A methionine on one of the target's strands lies at the heart of this site, with lysine-rich loops nearby. The target is a transcobalamin-like C-terminal domain-containing protein from Lactobacillaceae, and the binder is a 64-residue minibinder with two helices. All structures and outcomes here are computed predictions; none comes from an assay.

Target: MLKRKTLPVLLMSVFLLTGCSTQANSDHKSAKPSSVTVTYRLKNGHKTLGTKKVHVKKGAKVITGLRKAWPVKVKKGIVTAIDGRQQNEKQNKYWMYTVNGKSAKKGVEQQKVSDQGHVVFTLQKTQQ

Starting binder: NSKKKELKKELKKTFKKMMKVYDKIKKIRKKNGGDDDDTDDLDSEHYKLWLEYYMLKQKLNNVD

In silico complex, binder last:
Amino acid sequence: MLKRKTLPVLLMSVFLLTGCSTQANSDHKSAKPSSVTVTYRLKNGHKTLGTKKVHVKKGAKVITGLRKAWPVKVKKGIVTAIDGRQQNEKQNKYWMYTVNGKSAKKGVEQQKVSDQGHVVFTLQKTQQ
Amino acid sequence: NSKKKELKKELKKTFKKMMKVYDKIKKIRKKNGGDDDDTDDLDSEHYKLWLEYYMLKQKLNNVD
């Protein structure tokens, strides 16, 4: 996490020498190795409710990016509401999620994300 | 109803087991600075117990 952060600030200062060398200010500083981009999608059954890209630290857990995208309620490591949409026990609908197309095997506080990863949360009936 | 009572008993048992596993994960992560790949089996067990808990809740709802 502590790698190249001192480098970007100093390079920004050098850029004003000849009036305008703004080319170096866009040299991918936002894409430094300590930050990854993850796409989160929210669904109700088959209907997509929203899709957001978030930036998180390398090694972050699913819950970190989810909270950047939407308000989230979590109880004992399990998501119970996203963006005001609560699970519905009477209708047997719960928040389930996939990571890169695969069904989750860990809770949102334990499952790590990857750069360019895709996390999909679906409010759906439980299936065994 | 005796079926409803039995499902509530199973639900409580599953929740207790789920909480014990979750607490163990938290203790290990606290000792290791908040992140620990050594908890992979426990992480999977906790999630499986949570799914079982939801299925028991579903069965209980259907007994009415």

Each trial mutates the parent, meaning the best binder so far.

## Trial 1: M55I/K57Y

Problem: On helix 2, binder M55 grazes target Q128, and K57 forms a salt bridge with target E89. Should M55I/K57Y be considered a downgrade from the parent?

Solution: Yes, a predicted downgrade, with no reliable pose. Losing the charge pair may contribute, but the two mutations are not separated.

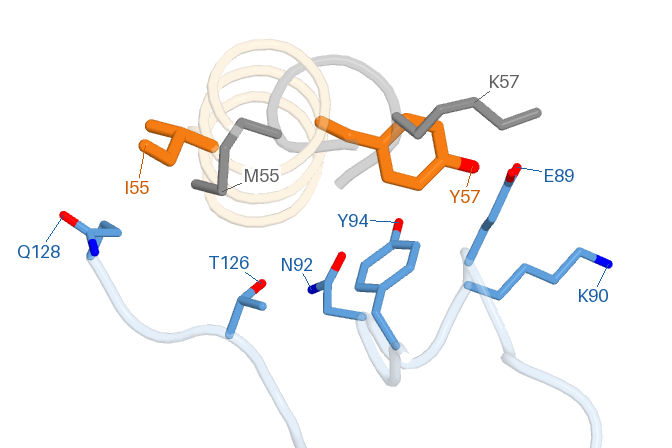
M55I/K57Y near target E89 and Q128, with old side chains gray, new ones orange and target residues blue. Here and below, any dashes link polar atoms that lie close in one sampled model; some don't hold up in repeat predictions, and the text doesn't count them.

## Trial 2: Y47A

Problem: Binder Y47, on helix 2, lies against the target loop from A104 to G107. What happens to binding with Y47A?

Solution: Predicted binding deteriorates sharply, and the binder cannot be placed with confidence. A methyl group presumably cannot replace the ring's broad contact with the loop.

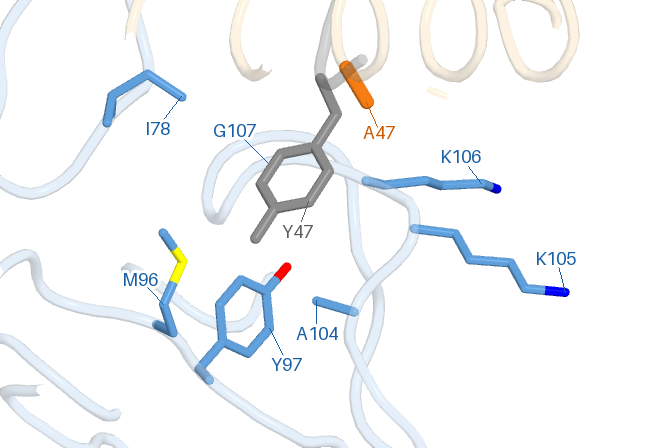
Y47A, laid onto the parent's pose, beside target A104 to G107.

## Trial 3: Y47S/Y54L

Problem: Binder Y47 covers that loop, while Y54, further along helix 2, hydrogen-bonds to target Q87 and rests on Y94, M96 and T126. Does Y47S/Y54L help or hurt?

Solution: It hurts in the prediction, leaving the pose uncertain. Both rings give way to smaller side chains, probably costing packing.

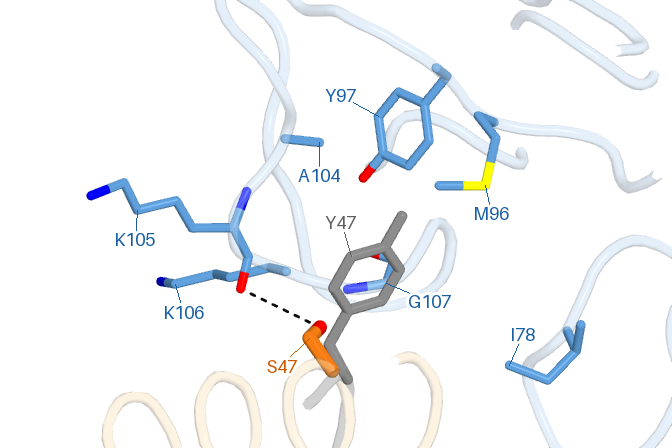
Y47S near target Y97 and A104 to G107.

## Trial 4: M19D

Problem: Binder M19, on helix 1, leans on target K76. True or false: M19D strengthens binding.

Solution: True, predicted binding improves. D19 keeps the contact and adds a salt bridge to K76, so charge pairing plausibly explains the gain. M19D is carried forward.

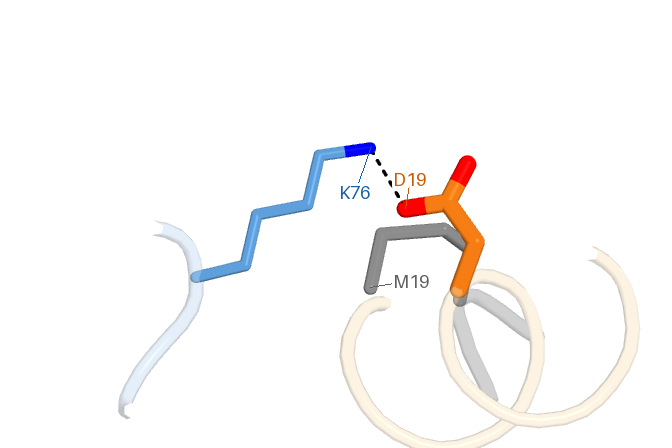
M19D beside target K76.

## Trial 5: D40Y

Problem: Binder D40, early in helix 2, forms a salt bridge with target K106. Is D40Y a downgrade?

Solution: Yes, a large predicted downgrade. Y40 touches K106 but cannot pair with its charge, and binder Q58 gains contact with target Q128. The lost bridge may matter, at least in this parent.

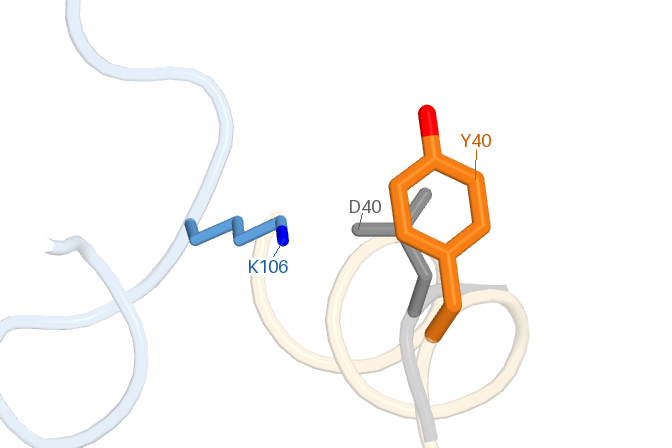
D40Y beside target K106.

## Trial 6: W50M/Q58A

Problem: On helix 2, binder W50 contacts target I78 and M96, while Q58 touches N92 and hydrogen-bonds to T126. What does W50M/Q58A do to binding?

Solution: Predicted binding improves greatly. M50 retains only I78, and A58 only N92. Smaller side chains may let the helix settle better, though the contacts do not show this and neither mutation can claim the credit alone. Both are carried forward.

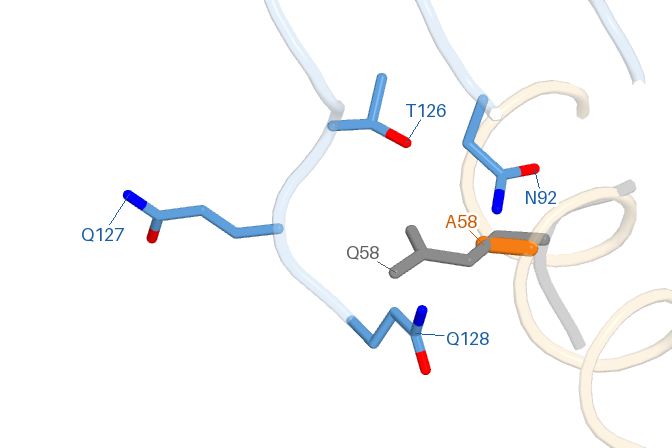
Q58A near target N92 and T126.

## Trial 7: D36F/N62D

Problem: Binder D36, in the connecting loop, pairs with target K61, and N62, late in helix 2, hydrogen-bonds to target Q128. Does D36F/N62D help or hurt?

Solution: Neither, by prediction, so the parent stays. The new residues have no lasting target contact, suggesting that these peripheral links are dispensable.

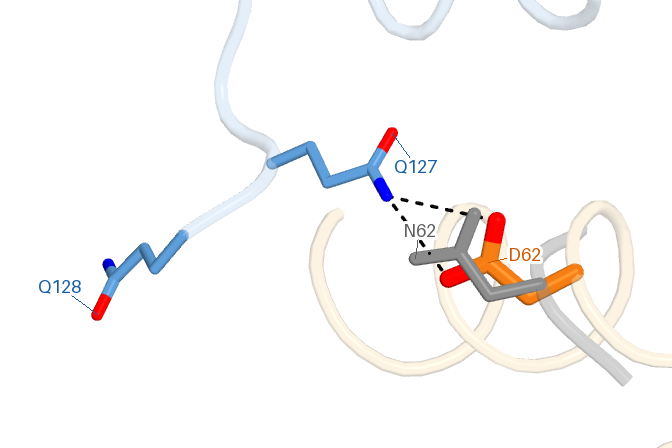
N62D near target Q127 and Q128.

## Trial 8: R29K/D40Y

Problem: Binder R29, on helix 1, sits near the like-charged target K61, and D40 pairs with target K106. True or false: R29K/D40Y strengthens binding.

Solution: False; predicted binding is essentially unchanged. K29 remains near K61, and Y40 again touches K106 without a bridge. The contacts do not explain why D40Y is now tolerated; R29K or the parent's W50M/Q58A may cushion it.

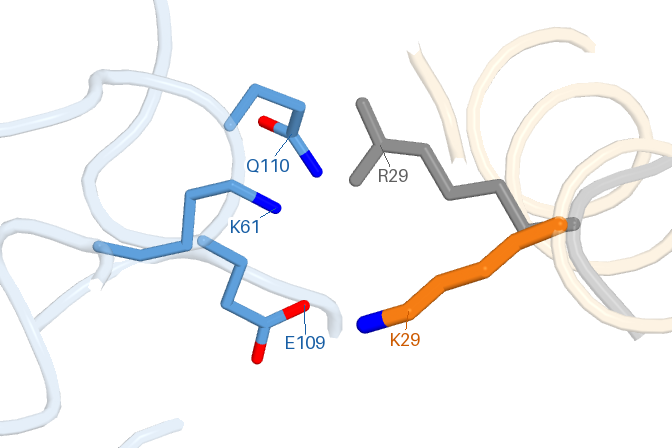
R29K near target K61 and E109.

## Trial 9: Y22K/L51Y

Problem: Binder Y22, on helix 1, rests on target K76 and G77 and hydrogen-bonds to E109. L51, on helix 2, meets target M96. Is Y22K/L51Y a step down?

Solution: Yes, a large predicted drop, with no dependable pose. Lysine may be unwelcome beside K76, and tyrosine may crowd M96; either could contribute.

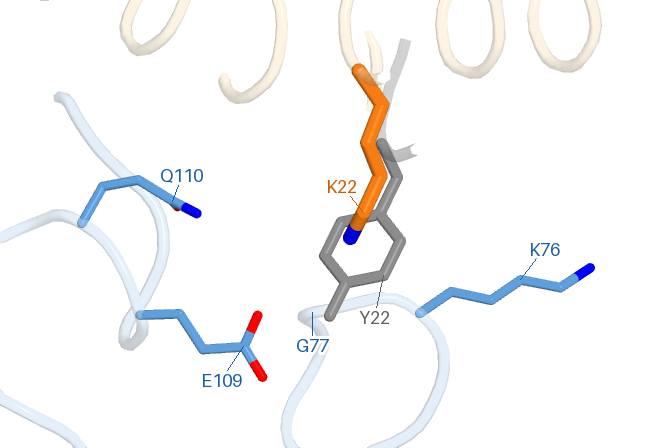
Y22K near target K76, G77 and E109.

## Trial 10: Y47W/L51Y

Problem: Binder Y47 lies along target A104 to G107, and L51 touches target M96. How does binding respond to Y47W/L51Y?

Solution: Predicted binding deteriorates. W47 keeps the loop contacts, reaches Y97 and hydrogen-bonds to the A104 backbone, while binder Y51 and M50 both touch M96. The added contacts do not explain the loss, though larger rings might strain the fit.

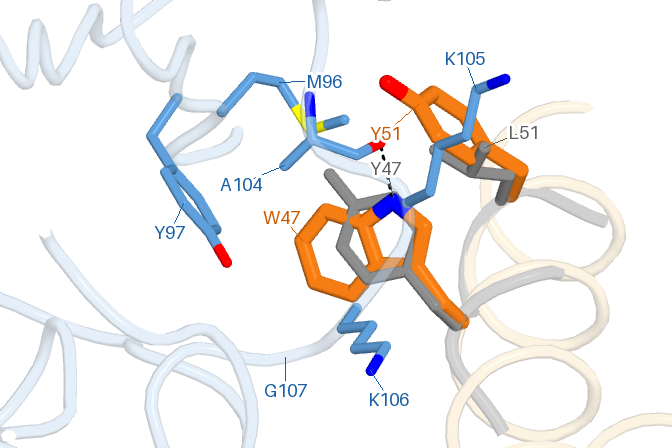
Y47W/L51Y near target M96, Y97 and A104 to G107.

## Trial 11: Y54L

Problem: In this parent, binder Y54 spans target Y94, M96 and T126. Does Y54L help or hurt?

Solution: It is predicted to hurt. L54 reaches only Y94, and binder N61 loses its hydrogen bond to the target K90 backbone. Leucine seems too short to cover this patch.

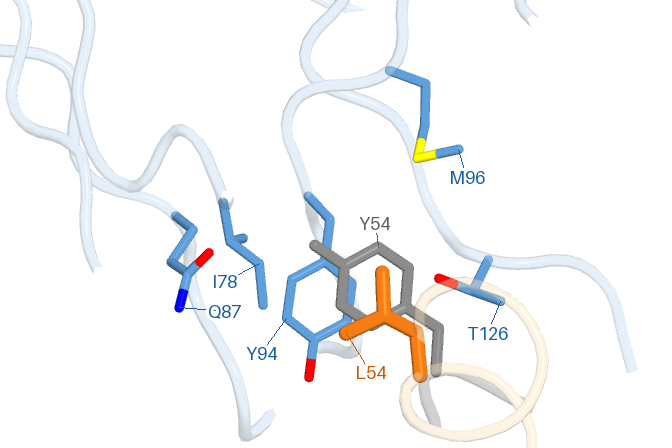
Y54L near target Y94, M96 and T126.

## Trial 12: R29K/H46F

Problem: Binder R29 is near target K61, and H46, on helix 2, brushes target K76 and I78. True or false: R29K/H46F strengthens binding.

Solution: False; predicted binding holds level. K29 still neighbours K61, F46 settles against G77 and I78, and binder D43 gains a salt bridge with target K106. Position 46 appears to accept either ring.

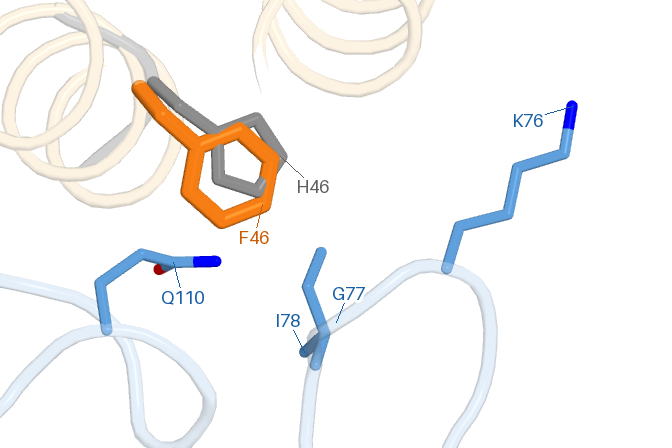
H46F near target K76, G77 and I78.

## Trial 13: E10Q

Problem: Binder E10, on helix 1, has no persistent target contact. Is E10Q a downgrade?

Solution: No, essentially a lateral move in the prediction. Q10 also stays clear of the target, so the charge here probably matters little.

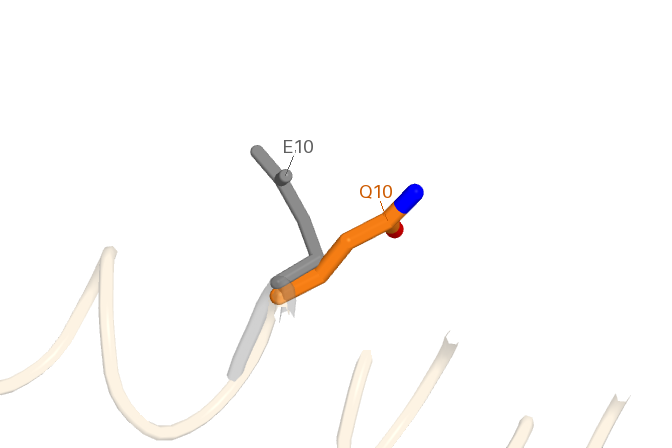
E10Q, with no target residue close enough to draw.

## Trial 14: K57F/N61T

Problem: Late in helix 2, binder K57 pairs with target E89. Binder N61 hydrogen-bonds to target N92 and the backbones of E89 and K90. What happens with K57F/N61T?

Solution: Predicted binding weakens. F57 touches E89 without a salt bridge, and T61 bonds only to N92. Either polar loss could be responsible.

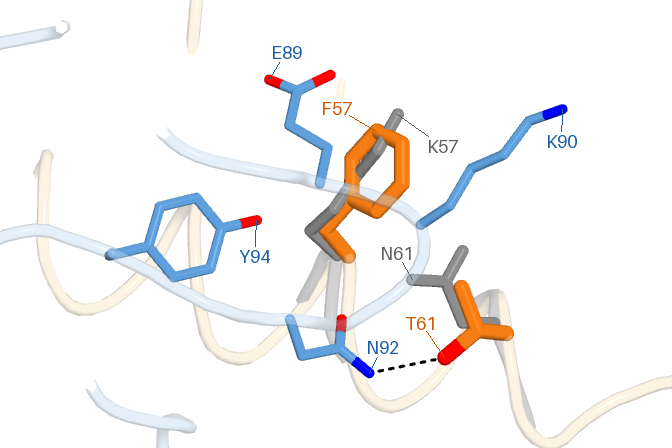
K57F/N61T near target E89, K90 and N92.

## Trial 15: D19M/R29K

Problem: Binder D19 forms a salt bridge with target K76, and R29 lies near target K61. Does D19M/R29K help or hurt?

Solution: Neither, as modelled. M19 touches K76 without the bridge, K29 stays near K61, and binder M18 gains contact with target I78. The benefit of D19 seems to depend on context. The parent keeps it.

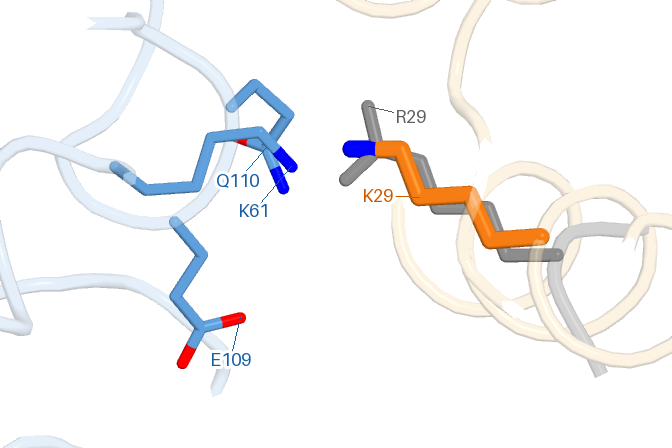
R29K near target K61 and E109.

## Trial 16: D43S/S44I

Problem: On helix 2, binder D43 contacts target K106 and Q110, while S44 skims K105 and K106. True or false: D43S/S44I strengthens binding.

Solution: True, predicted binding improves. S43 hydrogen-bonds to Q110 and the G107 backbone, and I44 lies against K106. Binder D37 gains a bridge to target K61 and T39 a bond to Q110, although Y47 leaves G107 and D36 nears the like-charged E109. New hydrogen bonds and packing on the lysine's hydrocarbon stem may both help. The pair is carried forward.

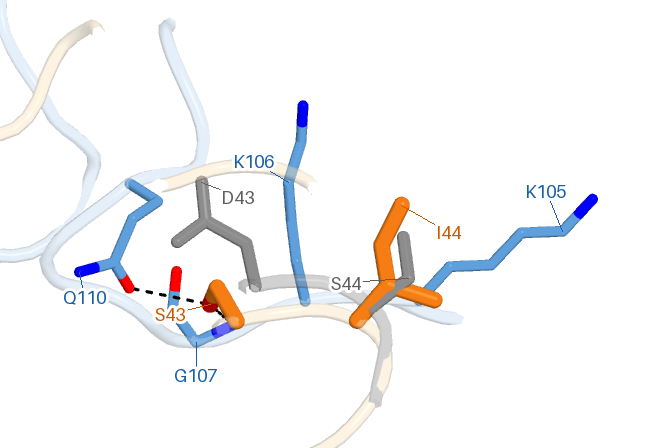
D43S/S44I near target K106, G107 and Q110.

## Trial 17: Y22H

Problem: Binder Y22 now rests on target K76, G77 and E109, hydrogen-bonding to E109 and the G77 backbone. Should Y22H count as a downgrade?

Solution: Yes, a predicted downgrade. H22 keeps the hydrogen bonds but stops packing against E109. Binder R29 loses a bridge to E109, D36 moves away from E109 and replaces D37 at target K61, and binder F15 and M18 reach target K76 and I78. The smaller ring may fill this space less well.

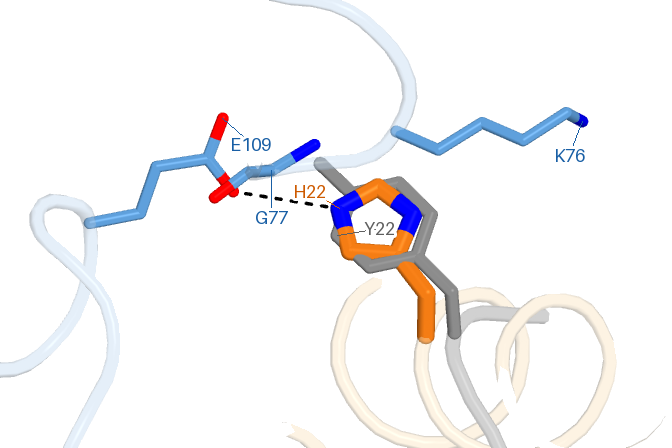
Y22H near target K76, G77 and E109.

## Trial 18: F15E/M50V

Problem: Binder F15, on helix 1, makes no sustained target contact, and M50 touches target I78. What happens to binding with F15E/M50V?

Solution: Predicted binding stays level, and the parent is retained. E15 remains out of contact and V50 still meets I78, suggesting that a modest nonpolar side chain suffices there.

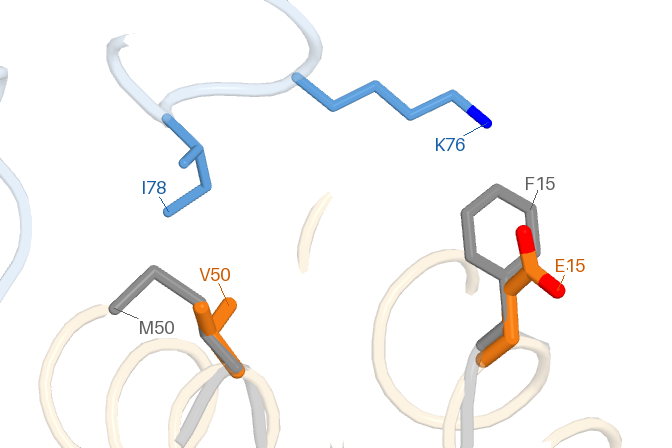
F15E/M50V near target K76 and I78.

## What the target wants

The best design comes from trial 16 and carries M19D/D43S/S44I/W50M/Q58A. It has a confidently modelled interface and is predicted to bind far better than the start.

Final binder: NSKKKELKKELKKTFKKMDKVYDKIKKIRKKNGGDDDDTDDLSIEHYKLMLEYYMLKAKLNNVD

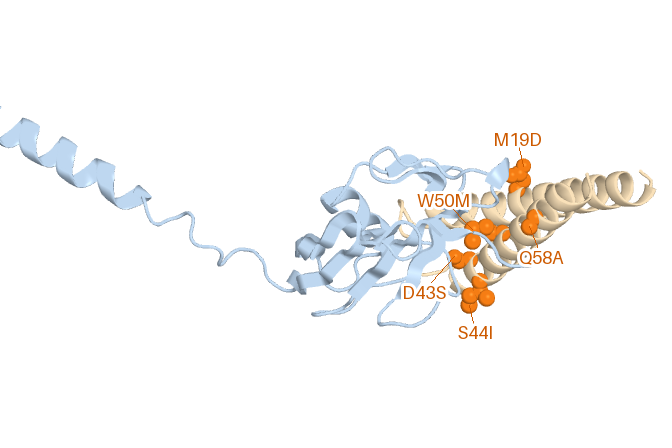
The final complex, with the target pale blue, the binder pale orange and side chains that differ from the start as orange spheres.

The predictions favor tyrosines at three binder positions: Y22 against target K76, G77 and E109; Y47 against Y97 and the A104 to K106 loop; and Y54 across Y94, M96 and T126. Each loses ground when made smaller on its own. Between them, they favor moderate nonpolar side chains, with methionine or valine at 50 on target I78 and leucine at 51 on M96. Alanine at 58 does well alongside M50, as does the pairing of a small hydrogen-bonding S43 with a nonpolar I44.

Around the edge, the predictions favor keeping binder K57 and N61 beside the target's E89 to N92 stretch. Acids at 19 and 40 complement target K76 and K106, though their value varies with the rest of the binder. Positions 10, 15, 36, 46 and 62 appear tolerant.

The predictions argue against shrinking the tyrosines, enlarging 47 and 51 together, or stripping the polar contacts from 57 and 61 together. Extra contacts alone are no assurance of better predicted binding.